Reading the interface of a minibinder against a Bacillales mobile element protein

The starting design was a 69-residue, two-helix minibinder lying along a helix of its target, a mobile element protein from Bacillales. Every structure and effect on binding here came from computation, not experiment.

Target sequence: MGKKHVSQQYREHLSKLVVEEGRTPRQVSEEMDVPVSTLRKWAAAYKKEKMAGKDPNQYITPTELAKKEKEWEKEIRDLKEENEILKKAMNIFAKNP

Starting binder sequence: SSETKKELLEALRNFYNAQQELIKKLEEIKAGYISGESIRELAELKIKSKEEKEKLIEAFIRFIEEQSQ

Structure prediction before any mutation:
């Protein structure tokens, strides 16, 4: 039972990217680490709910929030490390036009 | 040539900037500014960052191909 719980708000907004904003499920899947089949399922459910006029908003549980905060902390560290490498690369190419 | 190197440097800068925006958004969300809008913005910034990375890879390939001629 170690599966992550995903908030309704999170699901809804990824579905909007696919349904309303023209992002492909593959594109969103690769960037947000959600299986393509799951995104297709969420997008279909979102279309159905939108046609029914239902409000898809829900609160996020404290447990789900804590897990997301840890995931976001790791992402920040990894991105900062990558950007230090990019900065060094830019300096190298700027010196040798 | 100088042109492919300029394109590569621009692509590096654009990807760096997209990553910086992503970091900034993640820091805001971690500090407690969580909403449906902030989650949507995060997803959009991740997609933009991936797009700029792909442009960087293309610019790098063009630069390397030019060097082999």
């Amino acid at each position: 039972m170690g599966k992550k719980h995903v908030s309704q708000q999170y699901r809804e907004h990824l579905s909007k990217l696919v349904v309303e904003e023209g992002r492909t499920p593959r594109q969103v899947s690769e960037e947000m680490d959600v299986p393509v089949s799951t995104l297709r399922k969420w997008a279909a459910a979102y279309k159905k709910e939108k046609m029914a006029g239902k409000d898809p908003n829900q609160y996020i549980t404290p447990t789900e929030l804590a897990k997301k905060e840890k995931e976001w902390e790791k992402e920040i560290r990894d991105l900062k490390e990558e950007n230090e490498i990019l900065k060094k690369a830019m300096n190298i190419f700027a010196k040798n036009p | 040539s100088s042109e492919t190197k300029k394109e590569l440097l621009e692509a590096l800068r654009n990807f760096y900037n997209a990553q910086q925006e992503l970091i900034k958004k993640l820091e805001e969300i971690k500090a407690g500014y969580i909403s449906g809008e902030s989650i949507r913005e995060l997803a959009e910034l991740k997609i933009k960052s991936k797009e700029e990375k792909e442009k960087l890879i293309e610019a790098f390939i063009r630069f390397i191909e030019e060097q082999s001629q």

The binder's first helix followed the target from W72 and I76, past L79, N83 and L86, to M90 and F93. Its second helix reached target residues nearer the N-terminus, including H13, E31 and M32. Each round mutated the running best binder, and mutations were carried forward only where I say so.

1. The first round made E27->S, R40->S and K50->D. The old residues formed salt bridges with target K80, E21 and E30, respectively. Predicted binding was diminished. All those bridges vanished, S27 only grazed target I76, and the binder moved. Lost charge pairing was a plausible cause, though no single bridge could be blamed.

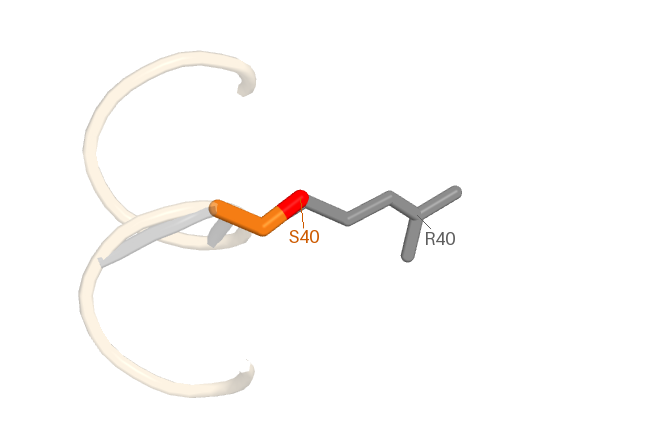
R40->S, with the old binder laid onto the new pose, the old side chain gray and the new orange; target residues, blue in close-ups, are too distant to appear. Here and below, any dashes link polar atoms that lie close in one sampled model; the discussion ignores those that don't recur across predictions.

2. Next came R13->E, E27->N and I47->R. Binder R13 brushed target M90, E27 paired with target K80, and I47 rested against target R23, Q27 and E31. The computed verdict was an impaired binder. E13 still brushed M90, but N27 lost the bridge, R47 found no lasting partner, and the binder repositioned. Removing the acid at 27 was a suspect shared with round 1.

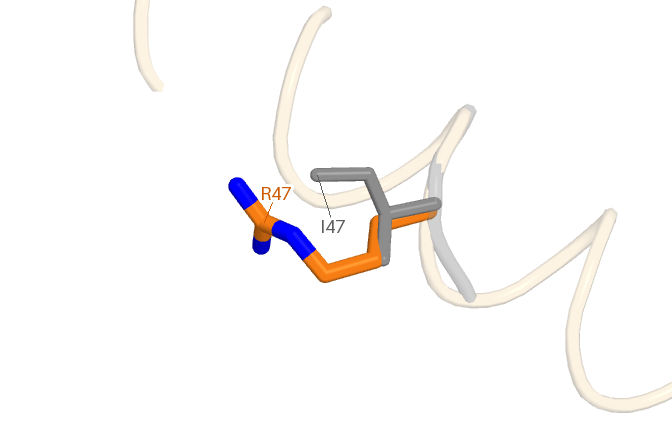
I47->R, with the old binder laid onto the new pose and no target residue near enough to draw.

3. This round combined K5->R, Q19->N and I34->L. Binder K5 met target F93 and N96, Q19 hydrogen-bonded to target E82, and I34 touched target L65 and W72. Modelled in complex, the variant seemed a stronger binder and became the running best. R5 kept a hydrogen bond to the target's N96 backbone and reached P97, while L34 met target I60 and W72. N19 touched target L79 and bonded to both E82 and N83, so the shorter amide may have fitted this polar patch better, though its effect was not isolated.

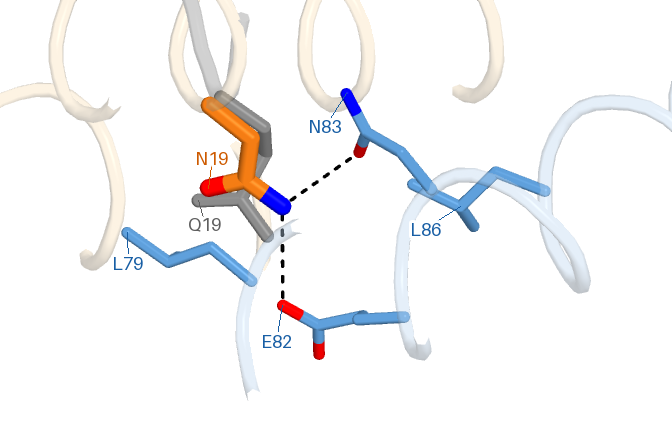
Q19->N beside target L79, E82, N83 and L86.

4. Y16->I, I29->D and I47->N followed. Binder Y16 lay against target N83, L86, K87 and M90, I29 against target W72, and I47 against target E31. The prediction was a loss in affinity relative to the running best. I16 kept the tyrosine's partners, whereas D29 and N47 disengaged. Replacing a hydrophobic neighbour of the tryptophan with a carboxylate, which prefers water, was the likeliest cost.

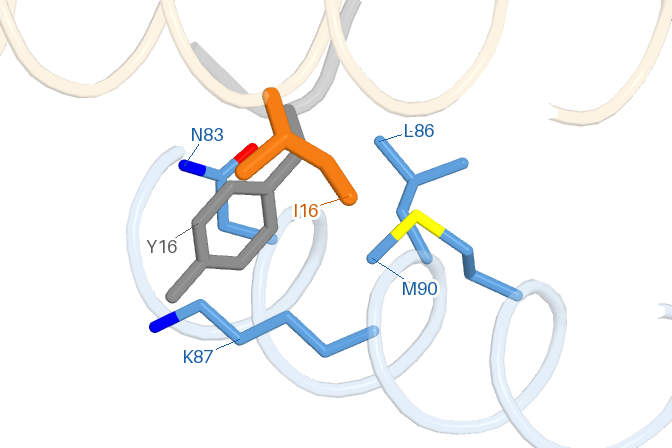
Y16->I among target N83, L86, K87 and M90.

5. The mutations were I23->M, L26->F and E44->F. Binder I23 touched target L79 and K80, L26 sat among target W72, E75 and I76, and E44 lay by target L17 and E21. The variant was predicted to perform worse than the running best. M23 kept its partners, F26 added target L79, and F44 lost contact. The bridge from binder E27 to target K80 also broke, suggesting that extra bulk disturbed its neighbours.

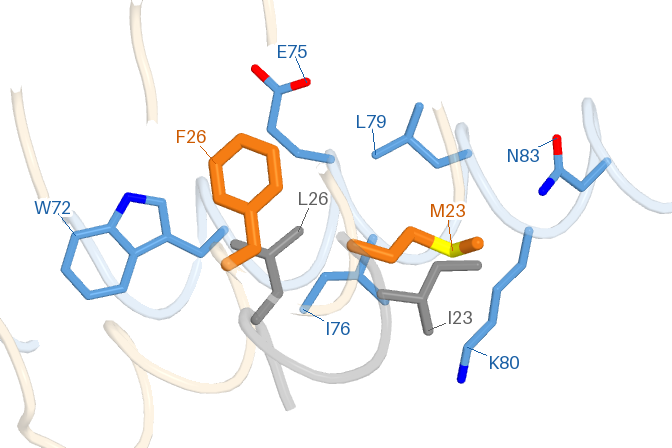
L26->F and I23->M with target W72, E75, I76, L79, K80 and N83.

6. This round tried S2->D, Y16->F and I47->E. Binder S2 had no regular partner, Y16 covered the patch around target L86, and I47 touched target E31. Predicted binding was preserved. F16 reproduced the tyrosine's contacts, while D2 and E47 stayed off the target. Apparently neither the hydroxyl at 16 nor the contact at 47 mattered much.

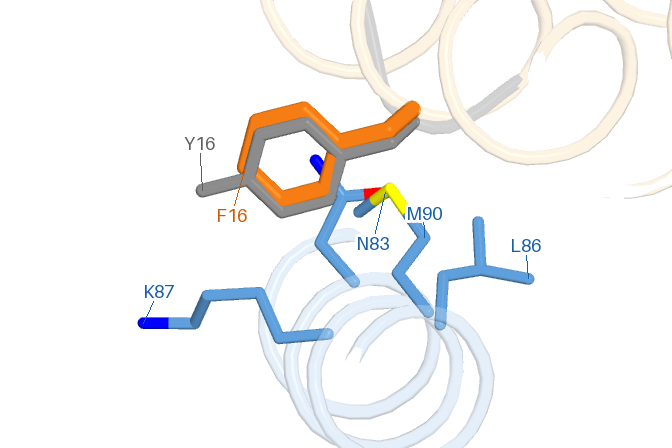
Y16->F against target N83, L86, K87 and M90.

7. Next were R5->Y, K30->Y and I47->K. Binder R5 engaged target N96 and P97, K30 touched target E73, and I47 touched target E31. The computed verdict was a severely impaired binder. Y5 hydrogen-bonded to the backbone of target F93 instead of N96, Y30 still met E73, and K47 disengaged. Binder L9 also lost target A94. The ring at 5 may have unsettled that end, but the contacts did not explain so large a drop.

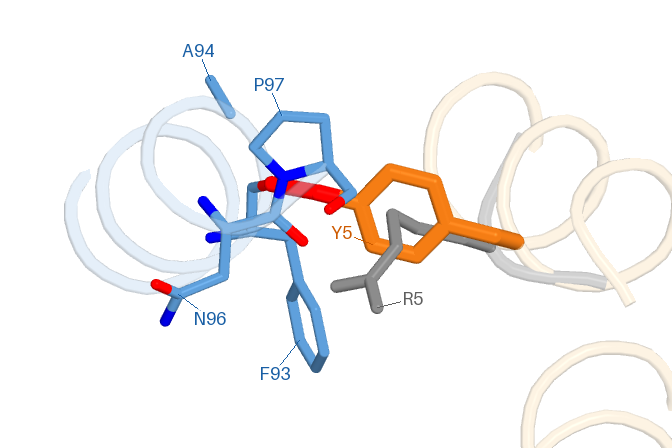
R5->Y near target F93, A94, N96 and P97.

8. L9->Y, F15->M and R40->D came together. Binder L9 contacted target M90 and A94, F15 target E82 and L86, and R40 target H13. In the model, the variant seemed no different as a binder, although it sat differently. Y9 kept its partners, M15 held L86, and D40 let go. Nonpolar cover of M90 and L86 probably sufficed, and R40 looked dispensable.

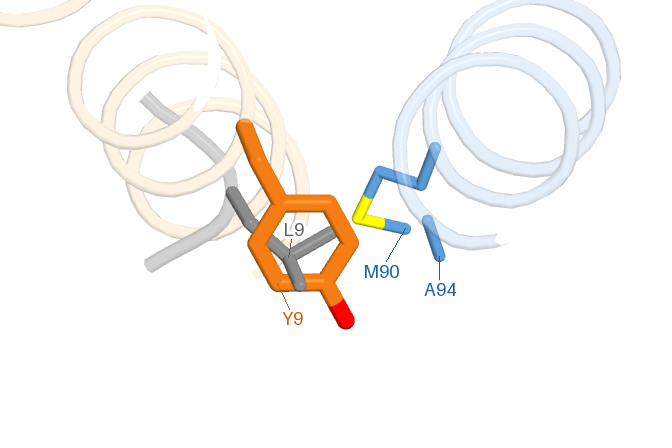
L9->Y beside target M90 and A94.

9. This round made Y16->I, E51->D and L56->A. Binder Y16 occupied the patch around target L86, L56 skimmed that leucine, and E51 had no lasting partner. Predicted affinity was level with the running best. D51 and A56 stayed clear, and I16 retained the old contacts, including a backbone hydrogen bond to target N83. With round 6, this pointed to I29->D as the likely problem in round 4.

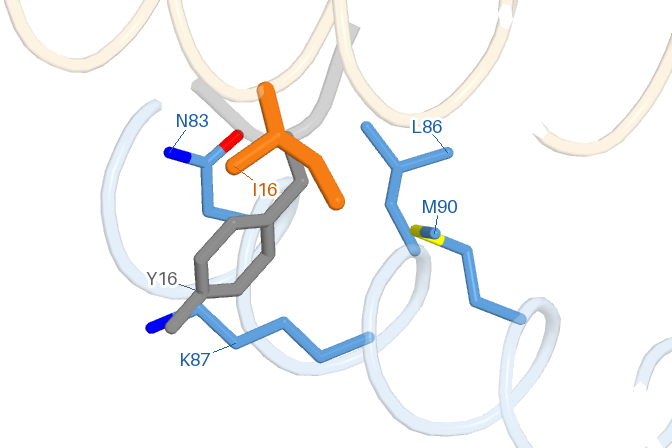
Y16->I facing target N83, L86, K87 and M90.

10. The mutations were I23->Q, I39->L and R40->T. Binder I23 leaned on target L79 and K80, while I39 and R40 touched target H13. Computed performance was worse than the running best. The binder shifted, L39 only grazed target W72, and T40 disengaged. Q23 hydrogen-bonded to target N83 but left L79, and the binder lost both Y16's backbone bond and E27's bridge. The new polar contact seemingly did not repay those losses.

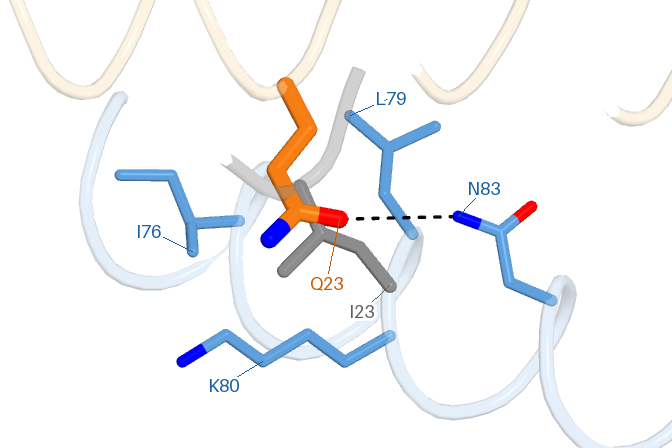
I23->Q with target I76, L79, K80 and N83.

11. Next came Y16->K, L26->F and K46->D. Binder Y16 spanned target N83 to M90, L26 sat by target W72, E75 and I76, and K46 touched target M32 and paired with E75. Predicted binding was greatly diminished. The binder moved, K16 lost M90, F26 again added target L79, and D46 lost both partners. An acid facing E75 was probably unfavorable, though the charge at 16 and bulk at 26 may have contributed.

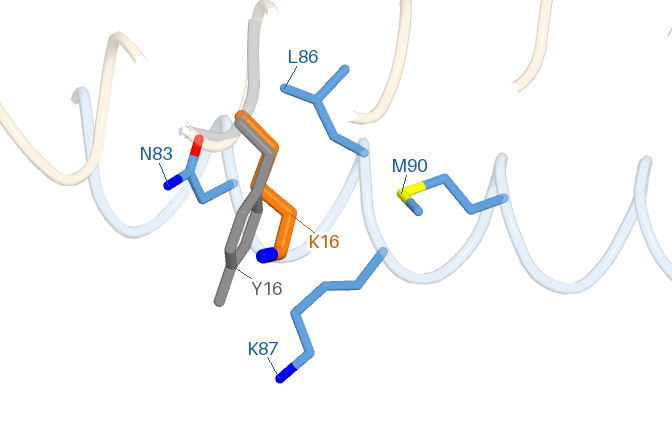
Y16->K with target N83, L86, K87 and M90, the old binder laid onto the new pose.

12. This round combined L22->V, K30->L and K46->R. Binder L22 touched target L79, K30 target E73, and K46 target M32 and E75. The computed verdict was an improved binder, and all three mutations were carried forward. V22 kept L79, R46 kept the E75 bridge, and L30 spread across target E69, W72 and E73. Binder I39 replaced L34 against W72. Better hydrophobic enclosure of that ring was a reasonable explanation, although no mutation was tested alone.

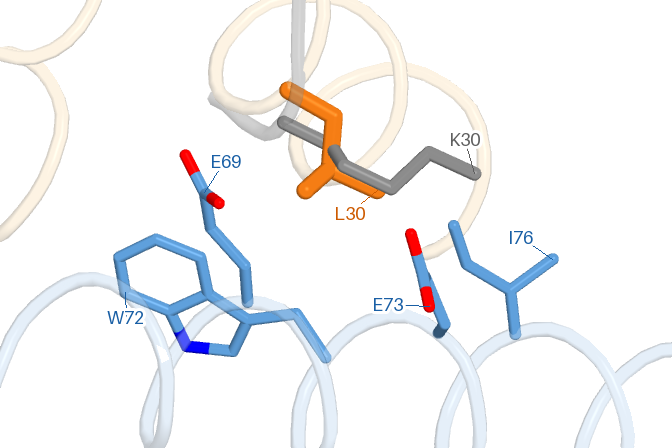
K30->L among target E69, W72, E73 and I76.

13. L9->I, Y16->S and G36->D followed. Binder L9 touched target M90, F93 and A94, Y16 touched target N83, L86 and M90, and G36 had no regular partner. Modelled in complex, the variant seemed about as strong as the running best. I9 and S16 both gave up M90, and D36 brushed target Q58. S16 kept the backbone bond to N83 and added a side-chain one, perhaps offsetting the missing ring.

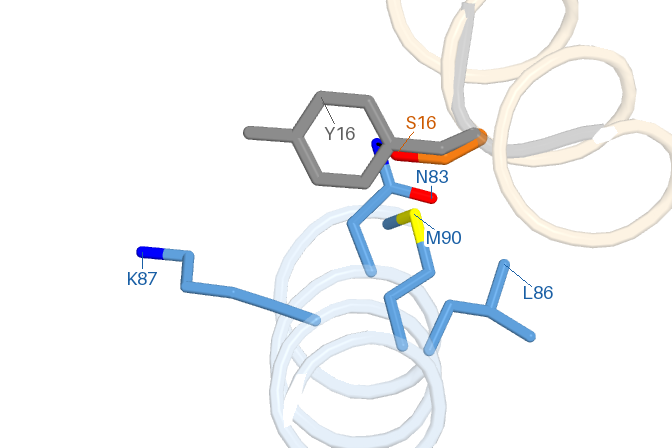
Y16->S beside target N83, L86, K87 and M90.

14. The mutations were R5->A, Y16->T and I23->Q. Binder R5 touched target P97, Y16 target N83, L86 and M90, and I23 target L79 and K80. A large loss in affinity was predicted. The variant could not be placed reliably, leaving no contacts to interpret. I23->Q was a suspect, given round 10, but the other two could not be cleared.

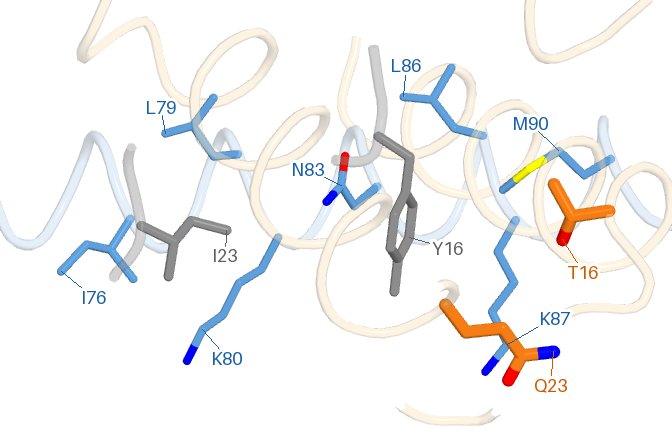
Y16->T and I23->Q laid onto the earlier design's pose, near target L79, K80, N83, L86 and M90.

15. This round tried L12->R, F15->N and E27->K. Binder L12 lay on target A89 and M90, F15 lay on target E82 and L86, and E27 paired with target K80. The variant was predicted to perform far worse than the running best. R12 lost A89, N15 made only glancing contact, and K27 faced a like charge. Binder R5 and L9 shed contacts too. Poorer hydrophobic packing and repulsion probably acted together.

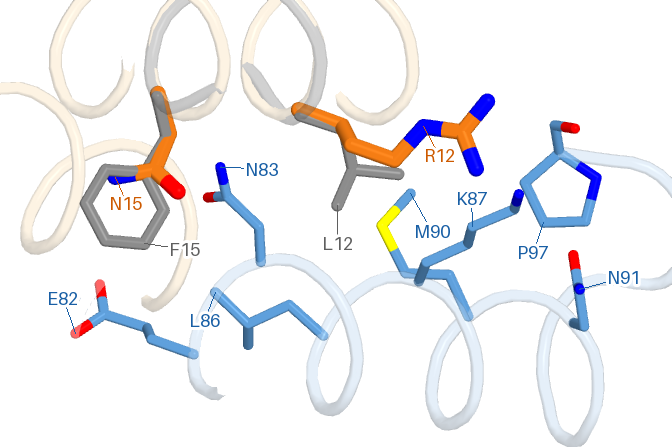
L12->R and F15->N near target E82, N83, L86 and M90, the old binder laid onto the new pose.

16. Next were L9->I, G36->D and F63->Y. Binder L9 met target M90, F93 and A94, F63 shared F93, and G36 was unengaged. Predicted binding was preserved. I9 kept only F93, Y63 stayed against that ring, and D36 found no partner. Keeping F93 covered seemed to be enough here.

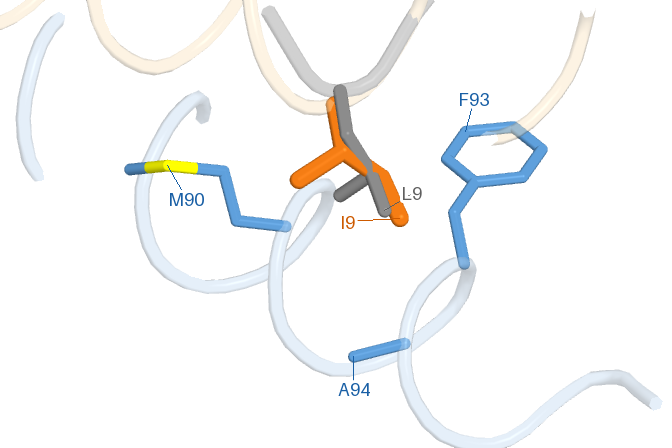
L9->I with target M90, F93 and A94.

17. L9->I returned with F15->W and E58->A. Binder L9 had the same partners as before, F15 touched target E82 and L86, and E58 was off the interface. The computed verdict was an equivalent binder. I9 held target F93 and A94, W15 matched the phenylalanine's contacts, and A58 remained unengaged. Position 15 apparently had room for a larger ring.

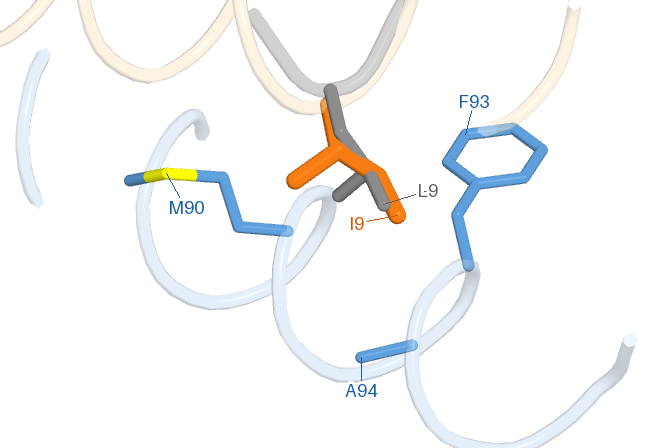
L9->I against target M90, F93 and A94.

18. This round made F15->H, I29->R and F63->L. Binder F15 rested on target E82 and L86, I29 on target W72, and F63 on target F93. In the model, the variant seemed a much weaker binder. H15 kept L86 and hydrogen-bonded to E82, and R29 still touched W72. However, binder L63 and L9 were both off F93, and binder I39 left W72. Thinner cover of both target aromatics likely outweighed the new bond.

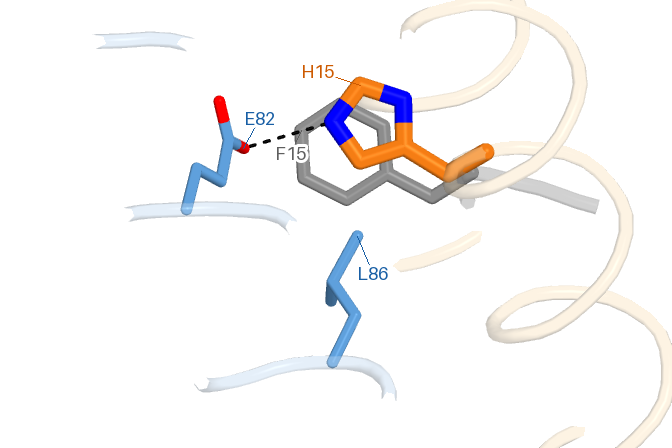
F15->H beside target E82 and L86.

19. The mutations were Y16->Q, N19->A and L26->K. Binder Y16 met target N83, L86 and M90, N19 hydrogen-bonded to target E82 and N83, and L26 nestled among target W72, E75 and I76. The prediction was a steep loss in affinity. No trustworthy placement emerged, so contacts could not explain it. Chemically, alanine could not replace the amide's bonds, and lysine put a charge into a largely hydrophobic seat; either might have hurt.

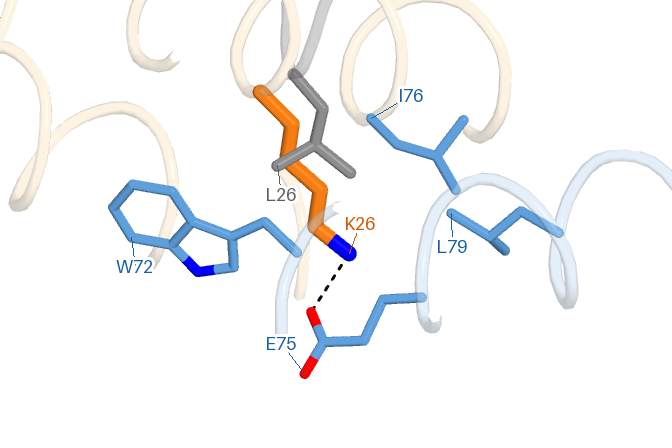
L26->K with target W72, E75, I76 and L79.

The overall best came from round 12 and was predicted to bind far better than the start. It carried K5->R, Q19->N and I34->L from round 3, plus L22->V, K30->L and K46->R.

Final binder sequence: SSETRKELLEALRNFYNANQEVIKKLEEILAGYLSGESIRELAELRIKSKEEKEKLIEAFIRFIEEQSQ

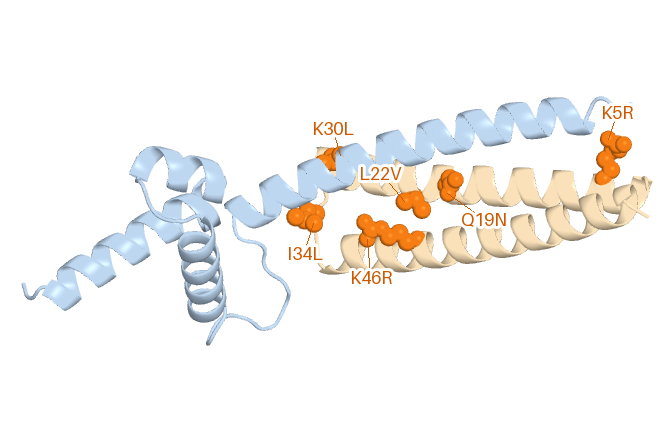
The whole final complex, with the target pale blue, the binder pale orange, and side chains that differ from the start as orange spheres.

For this target, the predictions favored a long hydrophobic stripe, mostly on the binder's first helix. Aliphatic residues at binder positions 26, 29, 30 and 39 surrounded target W72, and those at 22 and 23 covered target L79. Binder L8, L9, L12 and an aromatic at 63 covered the region around target M90 and F93. Binder position 15 accepted phenylalanine, methionine or tryptophan against target L86, while 16 tolerated tyrosine, phenylalanine, isoleucine and even serine.

They also favored a few well-placed polar residues on the binder: asparagine at 19 for target E82 and N83, glutamate at 27 for target K80, a positive charge at 46 for target E75, and arginine at 5 beside target P97. Contacts from binder positions 40 and 47 looked expendable.

Because mutations came in groups, the warnings are inferences. The predictions disfavored designs with charged or polar replacements at binder positions 12, 15, 23, 26 or 29, phenylalanine at 26, or a broken charge pair at 27 or 46. Preserving the hydrophobic stripe generally looked more valuable than adding a hydrogen bond.